Designing a minibinder against 8-oxo-dGTP diphosphatase

The target is 8-oxo-dGTP diphosphatase from Pseudomonadota.

Target sequence: MVRTTEGRFAISLLENRENALLFLKRAPGARLGADLWGFPAGHIEPGEGPEACALREIHEEIGDDCRILLLNRLGPVRDTFYGGVFEIHLFHYRWHGGVVSLNDEHSAYAWVERDDYRAYPVMDGIDEDIAYFGIWPRRYLNADRLPR

Starting binder: NEEELEDFMDAMRRHMENIEEVLEEAEENGGEGIEDTIEELIQIIERMIRIIKTFIKQVRESQ

Backbone model:
Amino acid sequence: MVRTTEGRFAISLLENRENALLFLKRAPGARLGADLWGFPAGHIEPGEGPEACALREIHEEIGDDCRILLLNRLGPVRDTFYGGVFEIHLFHYRWHGGVVSLNDEHSAYAWVERDDYRAYPVMDGIDEDIAYFGIWPRRYLNADRLPR
Amino acid sequence: NEEELEDFMDAMRRHMENIEEVLEEAEENGGEGIEDTIEELIQIIERMIRIIKTFIKQVRESQ
Repeated sequence: MVRTTEGRFAISLLENRENALLFLKRAPGARLGADLWGFPAGHIEPGEGPEACALREIHEEIGDDCRILLLNRLGPVRDTFYGGVFEIHLFHYRWHGGVVSLNDEHSAYAWVERDDYRAYPVMDGIDEDIAYFGIWPRRYLNADRLPR
Repeated sequence: NEEELEDFMDAMRRHMENIEEVLEEAEENGGEGIEDTIEELIQIIERMIRIIKTFIKQVRESQ
């Protein structure tokens, strides 16, 4: 059975040389996940390719002074936490340096190491995103938040 | 370029370590849960294939 698509999104996992992932804390006024941690992400615009969207959202949310190289991508996949109505495109970049310069959509950022990850209050779907790329072994993730 | 190659090699090495870990756990368990083990190995290999394809595209675009 084919489900309807209510939106298309690009999500970017930026990994540095220390195996840490860049997390952004959503602003207190965010409509979804206020004060929760997540990845750079945004809606794919009509006529826009998924990778072009990923790069645009990264530049908008963390600034233009970042050097990244693509390692892997996955998609389209259906979301697990919103009824499968969202088409998601995932991107895994290696971070080679630069300066994180947040816009007003996020209030903080952190390079989160796998050992510290479970202390962060994260949005739904973040564990699944990490698992898709195998960036950290599954034992470092929140098992109760992974789809079965 | 040299950064792309280093990223590729690091990613491949990490996935090779994951394969070794999965095999070690299966050996310690006496082969218990072999279907889950095989599925996990397939997922790692599929990720490695995608990384290889991404790297080949980058090499072609650099020439």

All structures and outcomes here come from computation, and none has been measured by experiment.

Problem: D7, on the binder's first helix, lies against target R94 and H96, forming a salt bridge with the former and a hydrogen bond with the latter. What does D7Y do?

Solution: The modelled interaction gets much weaker than in the starting design, which remains the current lead. No reliable binding pose emerges, probably because a bulky, neutral ring cannot replace the carboxylate's charge pairing.

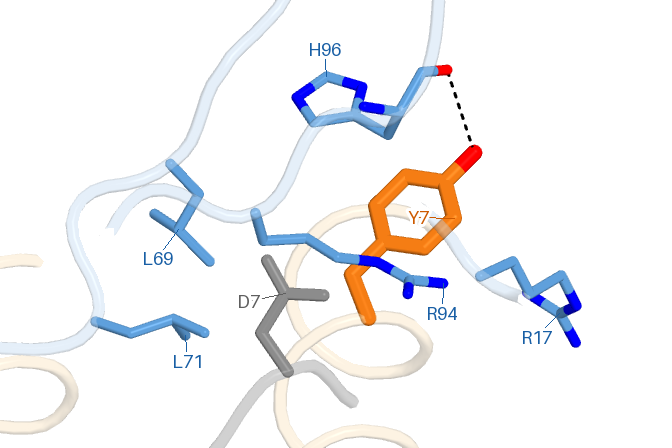
D7Y, with the old side chain gray, the new one orange, and target residues including R94 and H96 blue. Each close-up shows one of several predicted models, with close polar atoms joined by dashes; the text goes by what most predictions agree on, which may be fewer bonds.

Problem: A turn further along, binder A11 rests on target L71. How does the swap A11V fare?

Solution: This candidate is expected to be a weaker binder. Valine still touches L71, but binder T54 leaves target L70 and L71, while binder E21 and E25 reach target Y140 and R139, respectively. The branched side chain may shift how the helices sit.

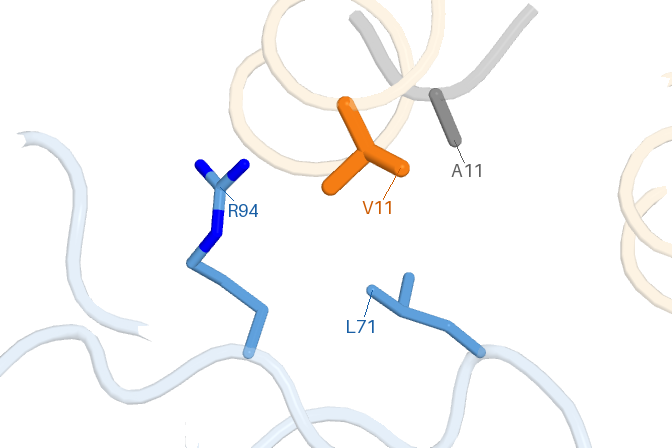
A11V beside target L71 and R94.

Problem: I51, on the binder's second helix, leans against target N72. What follows from I51K?

Solution: A much weaker binder is predicted, with no dependable placement on the target. Lysine likely brings a charge into a sheltered spot that suits a nonpolar side chain.

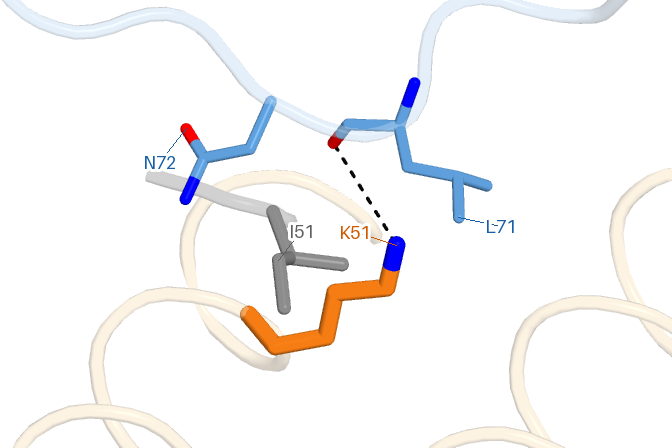
I51K near target L71 and N72.

Problem: Further along that helix, Q58 hydrogen-bonds to the backbone of target L70. What happens with Q58Y?

Solution: The modelled interaction weakens. Tyrosine finds no lasting partner, although binder D7 now touches target L69. The rigid ring presumably cannot meet the backbone as the flexible amide does.

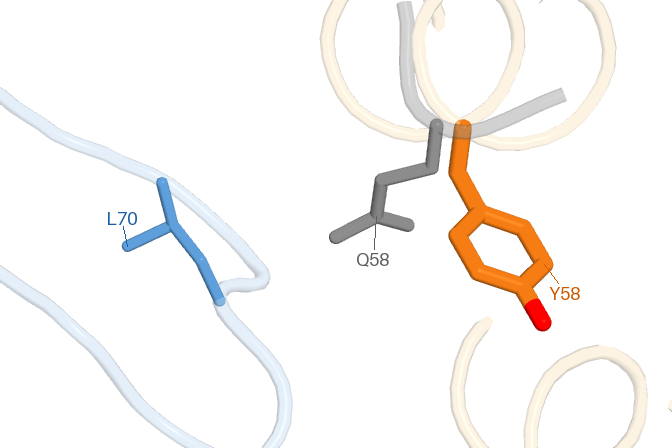
Q58Y next to target L70.

Problem: Near the start of the first helix, binder E3 sits against target H96. How does E3M compare?

Solution: It is expected to be a much weaker binder, and its position on the target is uncertain. Methionine is similar in length to glutamate, so the lost negative charge is a plausible cause.

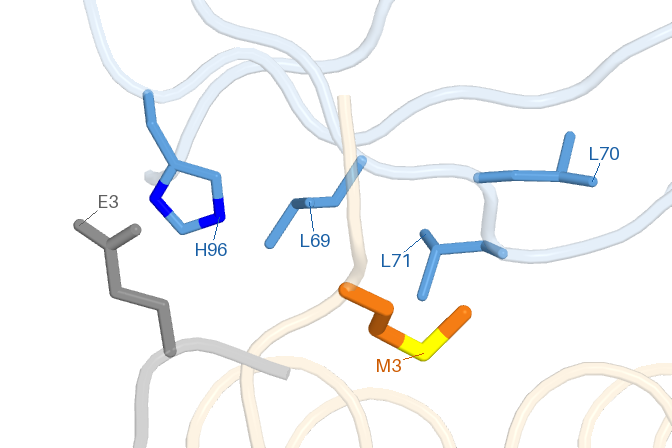
E3M laid onto the earlier design's pose, with target L69, L70, L71 and H96.

Problem: What if the same E3, beside target H96, becomes small and polar through E3S?

Solution: The modelled interaction is weaker than the current lead's, again without a trustworthy pose. Polarity alone apparently cannot stand in for the acid.

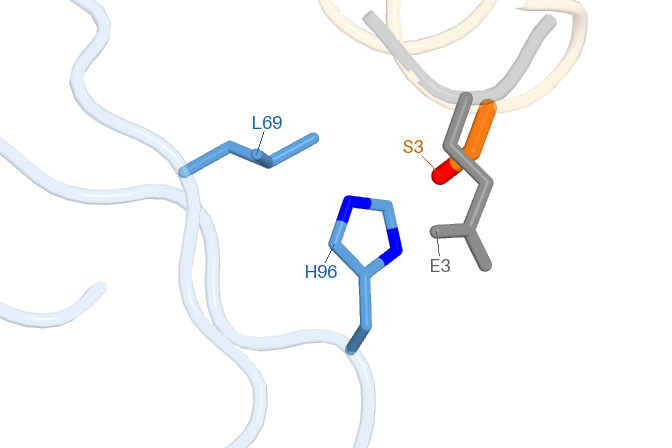
E3S with target L69 and H96.

Problem: Binder A11 touches target L71 with a lone methyl group. What comes of A11T?

Solution: A weaker binder is expected. Threonine hydrogen-bonds to target R94, and contacts appear elsewhere with target R138, R139 and Y140, but binder T54 again loses target L70 and L71. Valine and threonine share a branched shape, which suggests that room here is limited.

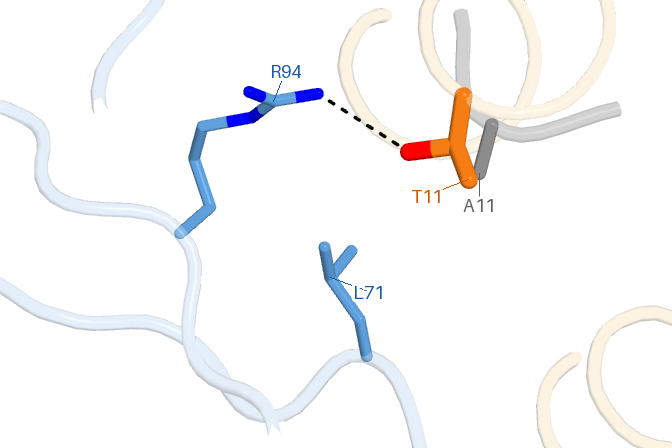
A11T beside target L71 and R94.

Problem: R14, on the binder's first helix, forms a salt bridge with target E15 and touches target N19, while lying near the like-charged target R94. Which way does R14N move things?

Solution: The modelled interaction gets weaker, and no clear docking arrangement results. Losing the salt bridge probably costs more than relieving the repulsion saves.

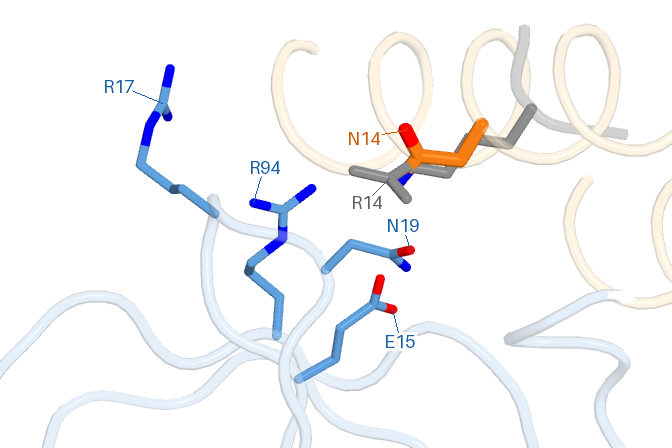
R14N among target E15, R17, N19 and R94.

Problem: R14L puts a hydrophobic side chain where that arginine meets target E15 and N19. What is the effect?

Solution: This too is expected to be a weaker binder, with an unsettled pose. Both neutral replacements fall short, pointing to a need for arginine's charge or reach.

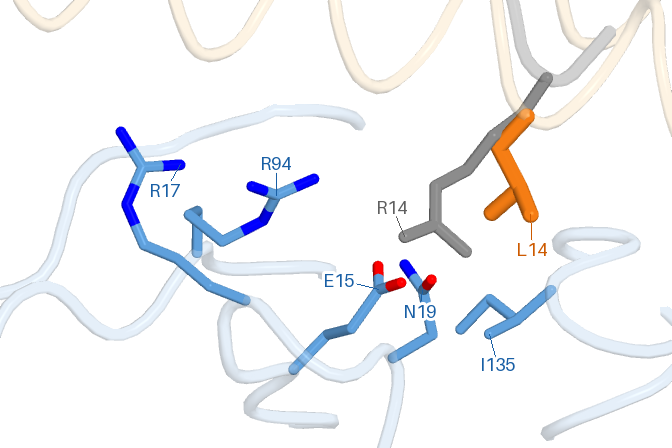
R14L with target E15, N19, R94 and I135.

Problem: T54, on the binder's second helix, nestles against target L70 and L71. How does T54A do?

Solution: The modelled interaction weakens, and the binder cannot be placed with confidence. Alanine may be too small to fill the space against the leucines.

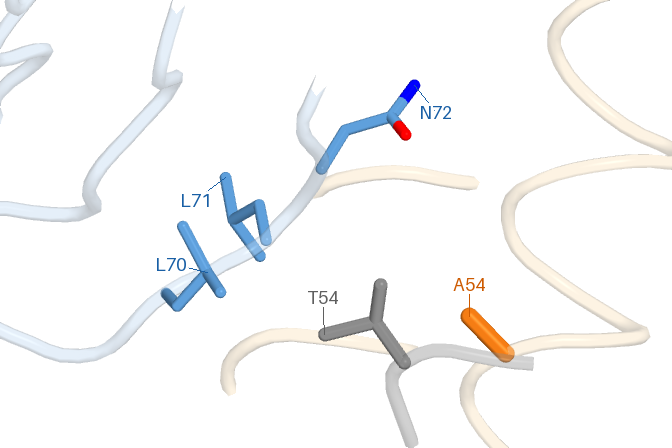
T54A facing target L70, L71 and N72.

Problem: E4, on the binder's first helix, lies on target L69. What does E4F bring?

Solution: The candidate is expected to be a much stronger binder and becomes the current lead, so F4 is carried forward. Phenylalanine keeps the L69 contact, and binder I51 gains target L71, though binder R14 leaves target N19 and binder E21 loses its salt bridge to target R139. An aromatic ring likely covers the nonpolar leucine better than a charged side chain can.

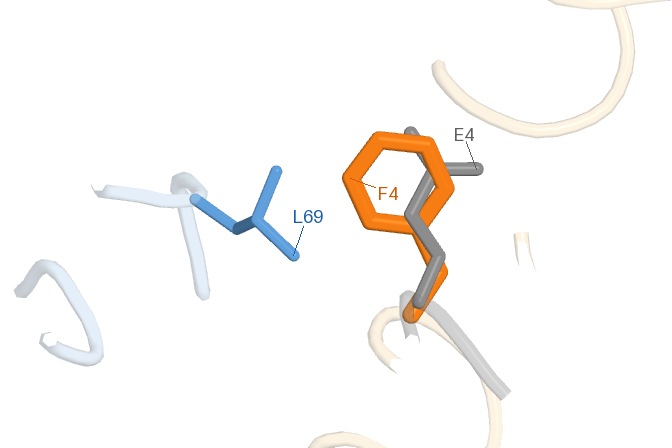
E4F against target L69.

Problem: E40, on the binder's second helix, has no consistent contact with the target. What does the charge reversal E40R do?

Solution: The modelled interaction is weaker than that of the E4F lead. Arginine finds no steady partner either, so the contacts do not explain the result.

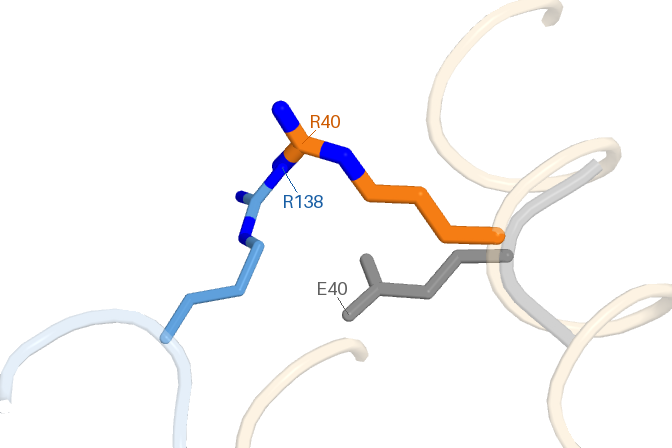
E40R with target R138.

Problem: In the current lead, binder T54 still touches target L70 and L71. How does T54M fare?

Solution: A much weaker binder is predicted. Methionine retains only L70, and binder I51 also loses L71, despite new contacts from the first helix to target N19, G134 and P137. The longer side chain may disturb a close fit.

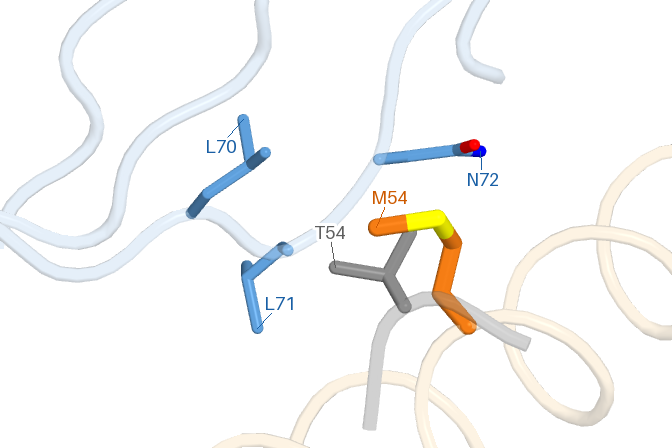
T54M beside target L70, L71 and N72.

Problem: Binder E3 touches target H96 and, in the current lead, forms a salt bridge with target R67. What happens when E3D shortens it?

Solution: The modelled interaction is essentially unchanged, and E3 stays. Aspartate keeps both partners and adds a salt bridge to target R17, while binder Q58 loses its hydrogen bond to target L70. Taken with methionine and serine, this suggests that charge matters more here than length.

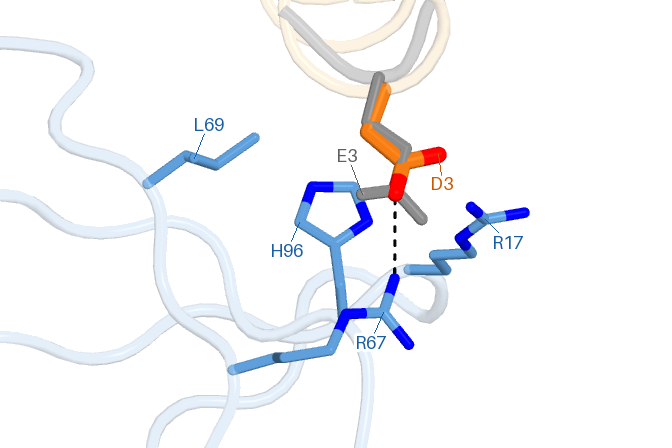
E3D among target R17, R67, L69 and H96.

Problem: T54E places an acid where the binder's threonine meets target L70 and L71. What is the result?

Solution: The modelled interaction gets much weaker. Glutamate touches both leucines, and binder D7 and R14 gain contacts, but binder E3, R50 and I51 lose their links to target R67, L74 and L71, respectively. A charge probably sits poorly on this nonpolar patch, where threonine seems to fit better than any replacement tried.

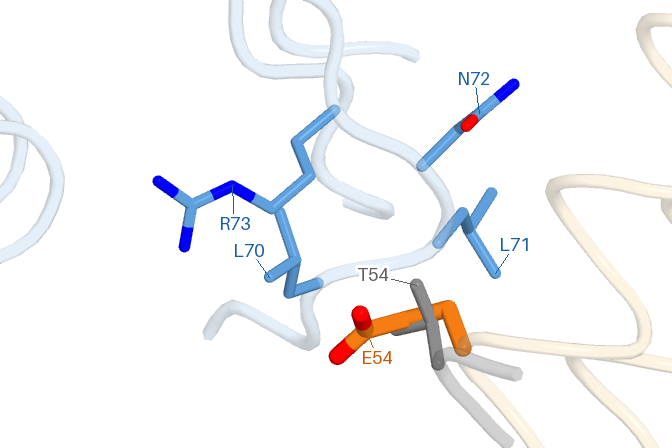
T54E with target L70, L71, N72 and R73.

Problem: H15, on the binder's first helix, only grazes target F133. What does H15Q do?

Solution: This candidate is expected to be a stronger binder and becomes the current lead. Glutamine hydrogen-bonds to the backbone of F133. Binder N18 and R47 add hydrogen bonds to the target backbone at G134 and F133, respectively, and binder E21 regains target R139, although binder A11 and I51 lose target L71. The flexible amide likely reaches the backbone more readily than histidine's ring, helping its neighbours settle against this loop.

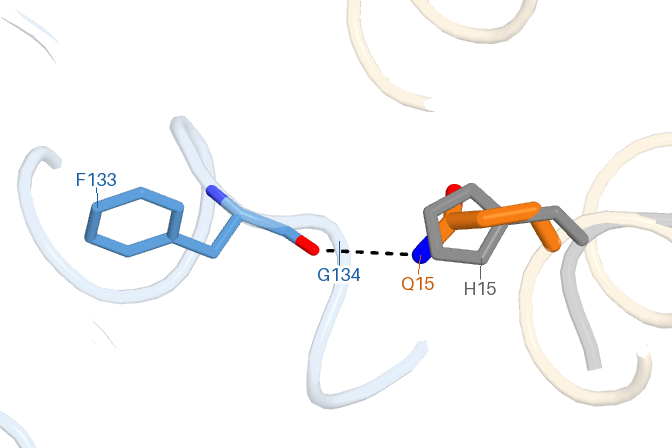
H15Q beside target F133 and G134.

The best design overall carries E4F and H15Q. It has a confidently predicted interface and is expected to be a much stronger binder than the starting design.

Final binder: NEEFLEDFMDAMRRQMENIEEVLEEAEENGGEGIEDTIEELIQIIERMIRIIKTFIKQVRESQ

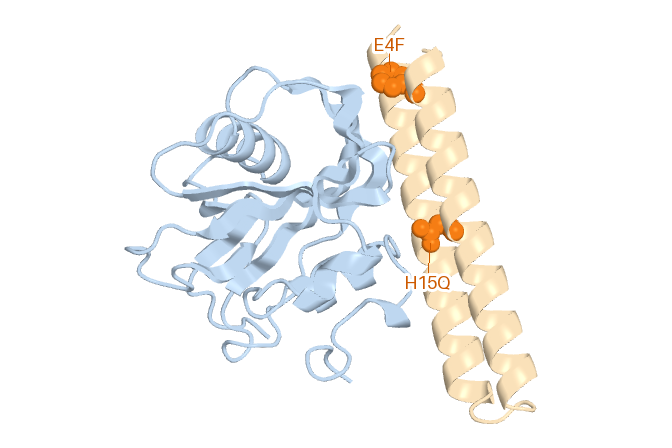
The whole final complex, with the target pale blue, the binder pale orange, and the side chains changed by E4F and H15Q as orange spheres.

What, then, does this target want? Along its strand from L69 to N72, the predictions favor well-fitted, uncharged binder side chains: aromatic F4, small A11, nonpolar I51, compact T54 and the amide of Q58. Beside that strand they favor complementary charges, with an acid at binder position 3 for target R67, binder D7 and D10 for target R94, and binder R14 for target E15. The target backbone from A131 to G134 takes hydrogen bonds from binder Q15, N18 and R47, and binder E21 pairs with target R139, though of these binder positions only 15 is tested by a swap.

The predictions argue against removing the charges at binder positions 3, 7 and 14, adding branched side chains at 11, placing lysine at 51, arginine at 40 or tyrosine at 58, and shrinking, lengthening or charging T54.